User: The target is a PE family protein from Allokutzneria, possibly just one domain of it, and the binder is a 93-residue minibinder.

Target: MTAWDDAPPPDTPYQDMRDSLDRVNAQLGQGITYDKVTADWVKKELNEMINIAEKEVQKAAEFYVNTQNINLGKSKAGQAIRAKIVARASDQEGGALRFWVDYHKALITYRNKVASMAQEWERADRNSADNLPGSPR

Starting binder: NEEFDKELLKEFADFEKYLAKVFKAYMKKIEKIVDKILATKSGKEAMLLIKKLPGVIVEFPHKVIKDIEKFIKKAEKMVKDNEEEEALKAELN

Co-folded model of the target and the binder:
């Protein structure tokens, strides 16, 4: 067995980060409530975060393309190291591009959950207004 | 050249150990913020904590990419220097 055949480290930091975001996203569906003003503010902040993440996806994709051109020679060691660097930049599990794509999707999911809550409150408010004592009969 | 390959592999192994330390430090920061988010019931407080995540989450991939780029430059230079040294030895023989 040679050094370039060794498995990559078992822990990929991007996967640990993704797991943490998944825990937060799961909690958002279970225990946090918002009033309408807070939900509107949260949507605005999330849209800015989504725009940042979109730009980071573009940067990670460009970096991945650039790794295709690295030249570490023709030896087995050079080729193995090149392959590991390409994989760490890639859209494969554990790669930086995969992380940013997944993070961007998680933010969109969160914003959509908040937007759904705001829409439910708007519908409930309209129904309550229609039933208020003193409304024209 | 087996000796050069061993040098290159050692440099990559040292770089991977360095990256593991960097990843661990950033994960500690992220887990601290996540733990606070999971403990809150207030939507306003949760969002204030969530706003801290982009600073850490954006900084971490930027640092990793920059450190990989630095390693790539170092490794490419090592390969180029070795190829020039081998070419010079061929000229002298």
């Amino acid at each position: 067995m040679t050094a370039w055949d060794d498995a990559p480290p078992p822990d990929t930091p991007y996967q640990d980060m993704r797991d943490s975001l998944d825990r937060v996203n799961a909690q958002l569906g279970q225990g946090i409530t918002y009033d309408k003003v807070t939900a509107d503010w949260v949507k605005k902040e999330l849209n800015e975060m989504i725009n940042i993440a979109e730009k980071e996806v573009q940067k990670a994709a460009e970096f991945y393309v650039n790794t295709q051109n690295i030249n570490l020679g023709k030896s087995k060691a050079g080729q193995a190291i090149r392959a590991k660097i390409v994989a760490r930049a890639s859209d494969q599990e554990g790669g930086a591009l995969r992380f940013w794509v997944d993070y961007h999707k998680a933010l969109i999911t969160y914003r959509n959950k908040v937007a759904s809550m705001a829409q439910e409150w708007e519908r409930a408010d309209r129904n309550s207004a229609d039933n208020l004592p003193g409304s024209p009969r | 050249n087996e000796e050069f390959d061993k040098e290159l592999l050692k440099e990559f192994a040292d770089f991977e150990k360095y990256l593991a330390k960097v990843f661990k430090a950033y994960m500690k920061k992220i887990e601290k913020i996540v733990d606070k988010i999971l403990a809150t019931k207030s939507g306003k407080e949760a969002m204030l904590l969530i706003k801290k995540l982009p600073g850490v989450i954006v900084e971490f991939p930027h640092k990793v990419i920059k450190d990989i780029e630095k390693f790539i430059k170092k490794a490419e230079k090592m390969v180029k220097d070795n190829e020039e040294e081998e070419a010079l030895k061929a000229e002298l023989n």

Where is the site?

Reply: Two binder helices lie along a largely helical target surface, with hydrophobic residues such as Met17, Met49, Phe63 and Ile81 and charged ones such as Glu45 and Arg88. All structures and binding outcomes here are computed, with no measured affinities behind them.

User: Mutations are always in the binder, and the template is the best design so far. Ile37 touches target Val24, and Ile72 touches target Ile70 and Ile85. Does Ile37→Arg + Ile72→Met compromise recognition?

Reply: No, predicted recognition is essentially unaffected, and the template stays. Arg37 trades Val24 for target Ile32 and a hydrogen bond to the backbone of target Gln30. Met72 keeps the old partners and adds target Thr67.

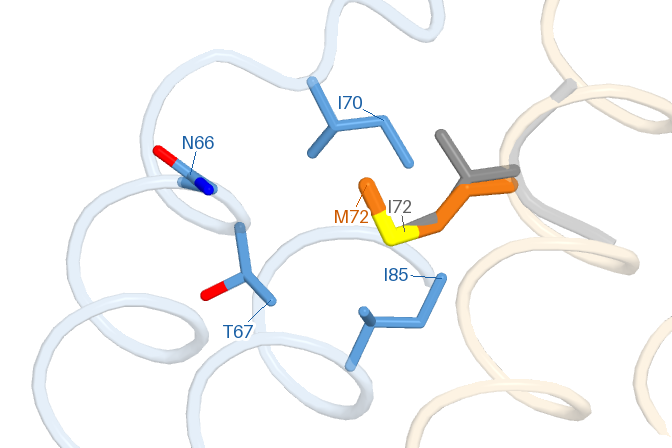
Ile72→Met near target Thr67, Ile70 and Ile85, with the old side chain gray, the new one orange and target residues blue. The close-ups each come from a single predicted structure, whose polar contacts are dashed; the text counts only contacts that most of the models share.

User: Asp5 hydrogen-bonds to target Ser75 and touches Ala77, while Leu38 meets target Gln27. Where does Asp5→Thr + Leu38→Trp stand relative to the template?

Reply: Behind it in predicted binding, so it is dropped. Thr5 loses the hydrogen bond and only grazes Ala77, while Trp38 finds no new partner. Either the lost bond or the extra bulk could be responsible.

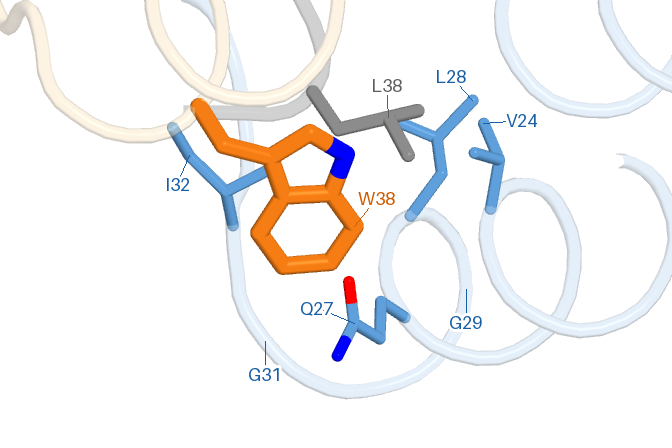
Leu38→Trp near target Val24, Gln27 and Leu28, with the old binder laid onto the new pose.

User: Glu16 forms a salt bridge with target Arg88, and Glu76 hydrogen-bonds to the backbone of target Asn71. Should Glu16→Gln + Glu76→Val go into affinity maturation?

Reply: No, the pair is predicted to undermine binding. Neutral Gln16 cannot form the salt bridge, and valine's side chain cannot hydrogen-bond. Both are left with marginal contacts, so either loss may matter.

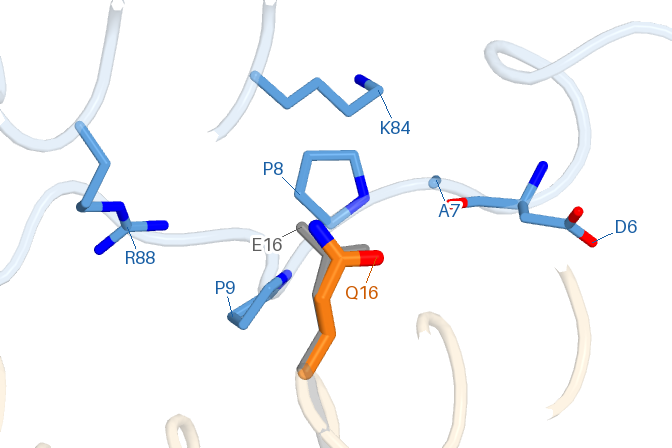
Glu16→Gln near target Pro9, Lys84 and Arg88.

User: Lys51 touches target Trp41 and Glu45, and Phe60 touches target Tyr14 and Met17. What happens to affinity with Lys51→Arg + Phe60→His?

Reply: Predicted affinity holds steady, leaving the template unchanged. Arg51 adds a salt bridge with Glu45, while His60 keeps Met17 but loses Tyr14. The effects may cancel, or both may be small.

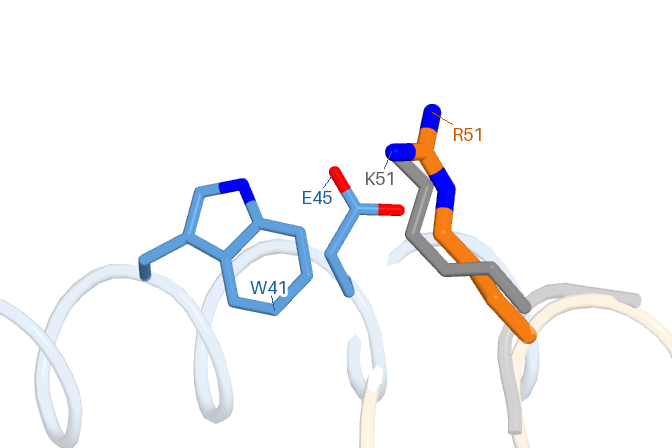
Lys51→Arg beside target Trp41 and Glu45.

User: Pro54 rests against target Met49, and His62 only brushes target Glu56 and Lys59. Comment on whether Pro54→Phe + His62→Arg favours or disfavours binding.

Reply: It favours binding in the prediction and becomes the template. Phe54 reaches target Leu21, Leu46, Leu107 and Tyr110, and Arg62 forms a salt bridge with Glu56. Filling a hydrophobic patch, pairing charges and removing a proline from a helix could all contribute.

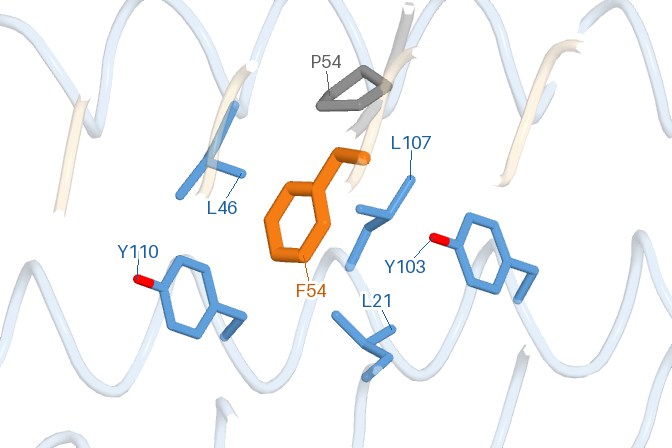
Pro54→Phe among target Leu21, Leu46, Leu107 and Tyr110, with the old binder laid onto the new pose.

User: Leu9 touches target Ala77 and Ile81, and Leu48 touches target Trp41. Does Leu9→Ile + Leu48→Tyr compromise recognition?

Reply: No, modelled recognition is about the same, and the template stays. Ile9 keeps only Ala77, and Tyr48 hardly reaches Trp41, suggesting some tolerance at these positions.

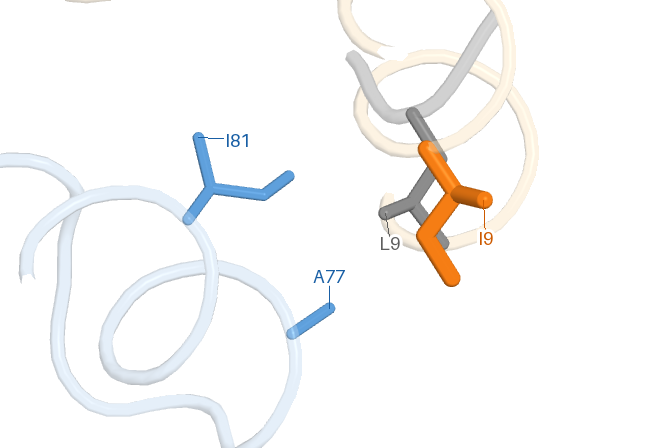
Leu9→Ile near target Ala77 and Ile81.

User: Phe54 sits against target Leu21, Leu46, Leu107 and Tyr110, and Val79 against target Leu72. Where does Phe54→Arg + Val79→Glu stand?

Reply: It is predicted to fall behind the template, and is dropped. The binder shifts, with Arg54 forming salt bridges to target Glu45 and Glu48 and touching Met49 and Ile52. Glu79 meets target Leu72 and Gly73. The bridges probably cannot replace the ring's hydrophobic contacts, though a charge beside Leu72 may also hurt.

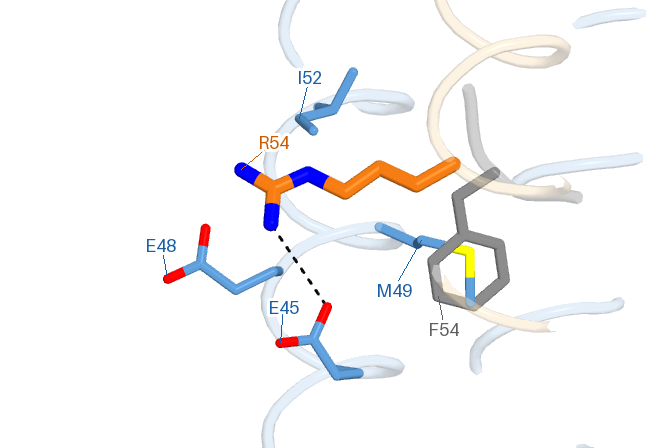
Phe54→Arg near target Glu45, Glu48, Met49 and Ile52, with the old binder laid onto the new pose.

User: Phe23 touches target Pro13 and Asp16, and Ile68 touches target Phe63 and Arg88. Should Phe23→Glu + Ile68→Val go into affinity maturation?

Reply: Yes, it is predicted to boost binding and becomes the template. Glu23 keeps Pro13 and forms a salt bridge with Arg88, which binder Glu16 gives up. Val68 retains only Phe63. This partly charged region may suit a polar residue better than a ring, but neither mutation is tested alone.

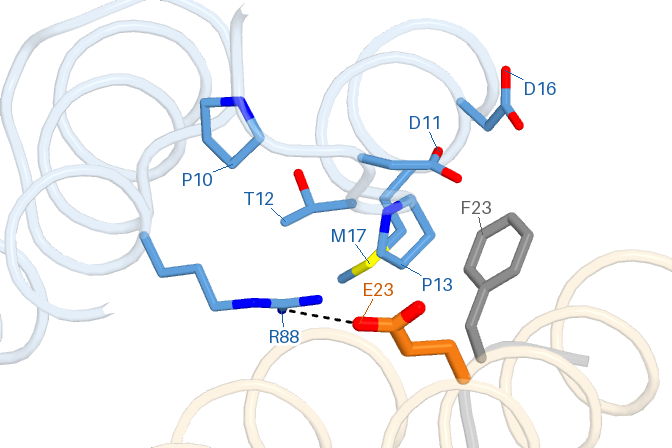
Phe23→Glu near target Pro13, Asp16 and Arg88.

User: Leu8 touches target Ile81, and Leu19 grazes target Arg88. What happens to affinity with Leu8→Met + Leu19→Asp?

Reply: Predicted affinity falls, so the template stays. Met8 keeps Ile81. Asp19 pairs with Arg88, but binder Glu23 loses its own pairing, so the bridge merely moves. Crowded acids and aspartate's poor helix propensity are possible costs, and Met8 may contribute.

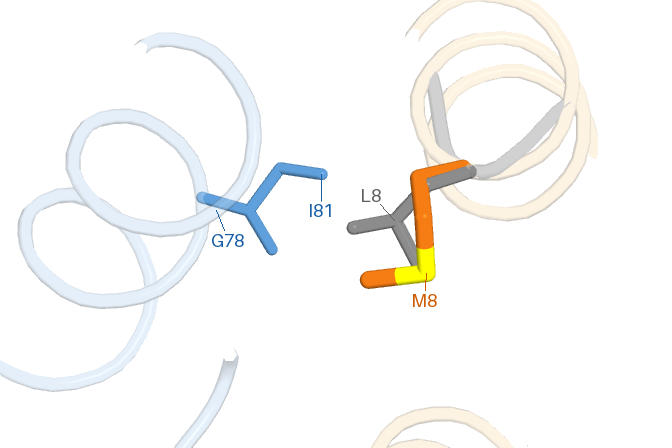
Leu8→Met near target Gly78 and Ile81.

User: Leu53 skims target Ser20 and Val24, while Phe60 lies against target Pro13, Tyr14 and Met17. Comment on how Leu53→Thr + Phe60→Asn affects binding.

Reply: It disfavours binding in the model and is dropped. Thr53 has no consistent target contact, and Asn60 keeps only Met17. The earlier His60 variant also keeps only Met17 yet holds level, so lost contacts alone are an incomplete explanation. A ring at 60, or leucine at 53, may matter.

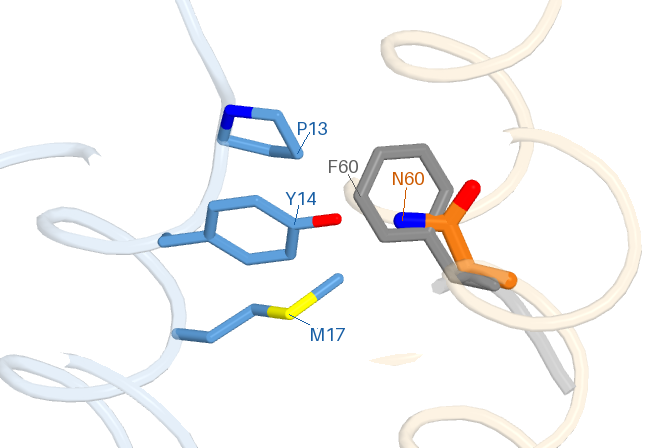
Phe60→Asn near target Pro13, Tyr14 and Met17.

User: Asp5 hydrogen-bonds to target Ser75 and touches Ala77, and Glu69 touches target Phe63. Does Asp5→Asn + Glu69→Asp compromise recognition?

Reply: No, predicted recognition is about equal, and the template stays. Asn5 preserves both interactions, while the shorter Asp69 scarcely reaches Phe63. Taken with the Thr5 variant, this suggests the hydrogen bond matters more than the charge.

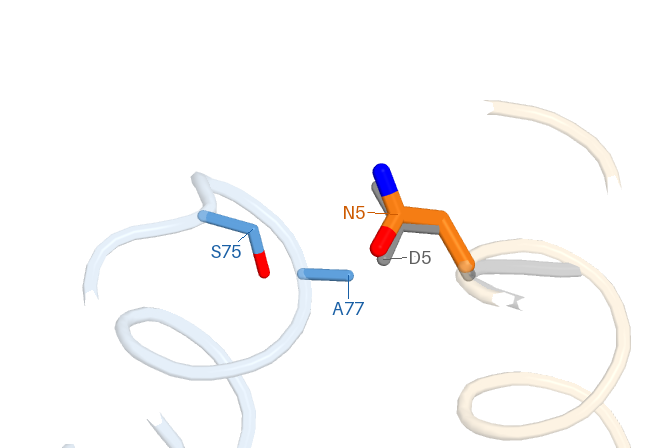
Asp5→Asn beside target Ser75 and Ala77.

User: Glu31 forms a salt bridge with target Arg23, and Glu69 leans on target Phe63. Where does Glu31→Arg + Glu69→Met stand?

Reply: Level with the template in predicted binding, so it is not adopted. Arg31 has no lasting target contact, and Met69 keeps Phe63. The Arg23 bridge seems dispensable, unless methionine compensates for it.

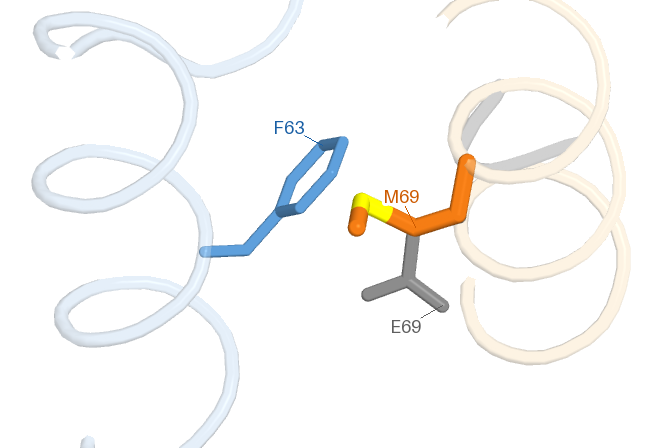
Glu69→Met beside target Phe63.

User: Gly43 lightly touches target Ile32, Thr33 and Thr38, and Ala75 just reaches target Leu72. Should Gly43→Thr + Ala75→Ile go into affinity maturation?

Reply: It is optional, since predicted binding hardly moves, and the template stays. Thr43 settles against target Ile32, Tyr34 and Thr38, and Ile75 against Leu72. However, binder Leu8, Leu9 and Phe71 lose target Ile81, possibly offsetting those additions.

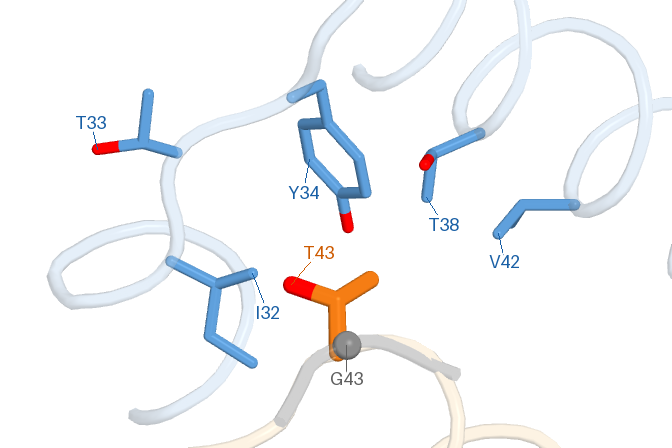
Gly43→Thr near target Ile32, Tyr34 and Thr38.

User: Glu23 touches target Pro13 and pairs with Arg88, while Val64 brushes target Tyr14. What happens to affinity with Glu23→Ser + Val64→Asp?

Reply: Predicted affinity rises, making this the template. Ser23 keeps Pro13 and hydrogen-bonds to target Asp11. Asp64 takes over the Arg88 salt bridge and both touches and hydrogen-bonds to Tyr14. The mutations may cooperate, with aspartate satisfying Arg88 while serine serves a neighbouring acid.

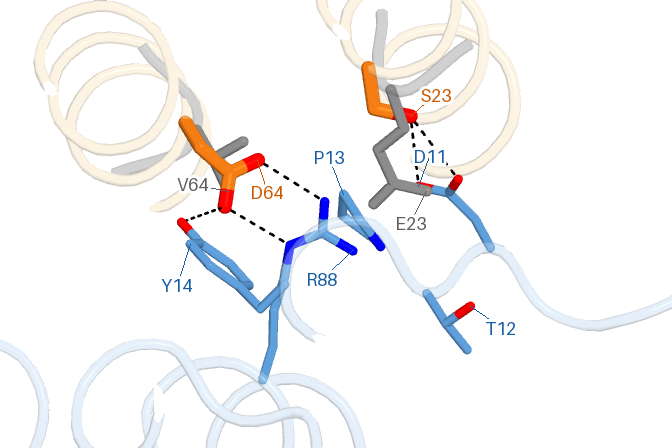
Glu23→Ser + Val64→Asp near target Asp11, Pro13, Tyr14 and Arg88.

User: Glu16 now pairs with target Lys84, and Ile50 touches target Leu28. Comment on whether Glu16→Gln + Ile50→Phe favours or disfavours binding.

Reply: It does neither in the prediction, so the template stays. Gln16 loses the salt bridge, while Phe50 spreads across target Val24, Leu28, Leu46, Met49 and Leu107. The packing may offset the loss, or Glu16 may matter less now that binder Asp64 engages Arg88.

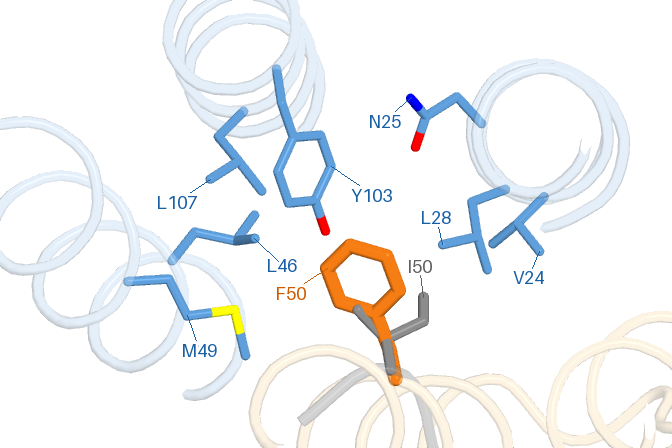
Ile50→Phe among target Val24, Leu28, Leu46, Met49 and Leu107.

User: Phe12 lies against target Ile81 and Lys84, and Gly43 skims target Ile32 and Tyr34. Does Phe12→Leu + Gly43→Val compromise recognition?

Reply: No, computed recognition is about the same, and the template stays. Leu12 keeps the old partners, so a ring seems unnecessary there. Val43 meets target Tyr34 and Thr38, with no evident benefit.

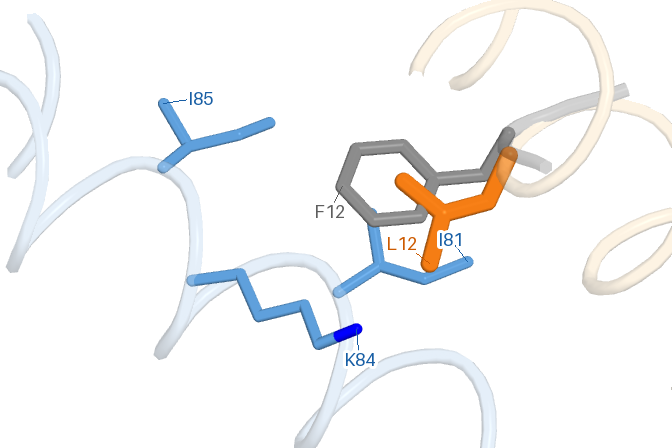
Phe12→Leu near target Ile81, Lys84 and Ile85.

User: Which design comes out best overall?

Reply: The one carrying Phe23→Ser + Pro54→Phe + His62→Arg + Val64→Asp + Ile68→Val. It is predicted to bind far better than the start, and its interface is modelled with confidence.

Final binder: NEEFDKELLKEFADFEKYLAKVSKAYMKKIEKIVDKILATKSGKEAMLLIKKLFGVIVEFPRKDIKDVEKFIKKAEKMVKDNEEEEALKAELN

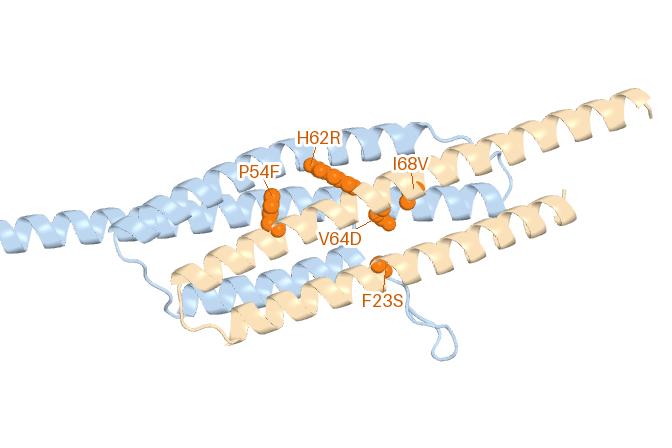
The final complex, with the target pale blue, the binder pale orange and side chains that differ from the start as orange spheres.

User: What does this target want from a binder?

Reply: The predictions favour a hydrophobic centre with well-placed polar partners, though paired mutations leave individual credit uncertain. Binder Phe54, which ends up against target Met49, Ile52, Tyr103 and Leu107, and Ile57, against target Phe99, Trp100 and Tyr103, supply that centre. Binder 60 appears to suit a ring near target Met17. Hydrophobic binder residues at 65, 68 and 72 cover target Phe63, Ile70 and Ile85, while those at 8, 9 and 12 cover target Ile81.

Among polar binder residues, the predictions favour Arg62 facing target Glu56, Asp64 facing target Tyr14 and Arg88, and Ser23 facing target Asp11. They also favour keeping hydrogen bonds from binder 5 to target Ser75 and from binder 76 to the backbone of target Asn71.

They argue against charges at binder 54 and 79 together, small polar residues at 53 and 60 together, leaving target Arg88 unpaired, and adding an acid at binder 19 that competes for it. Extra bulk at binder 43, 50 or 75 adds contacts but shows no net predicted gain in the pairs tried.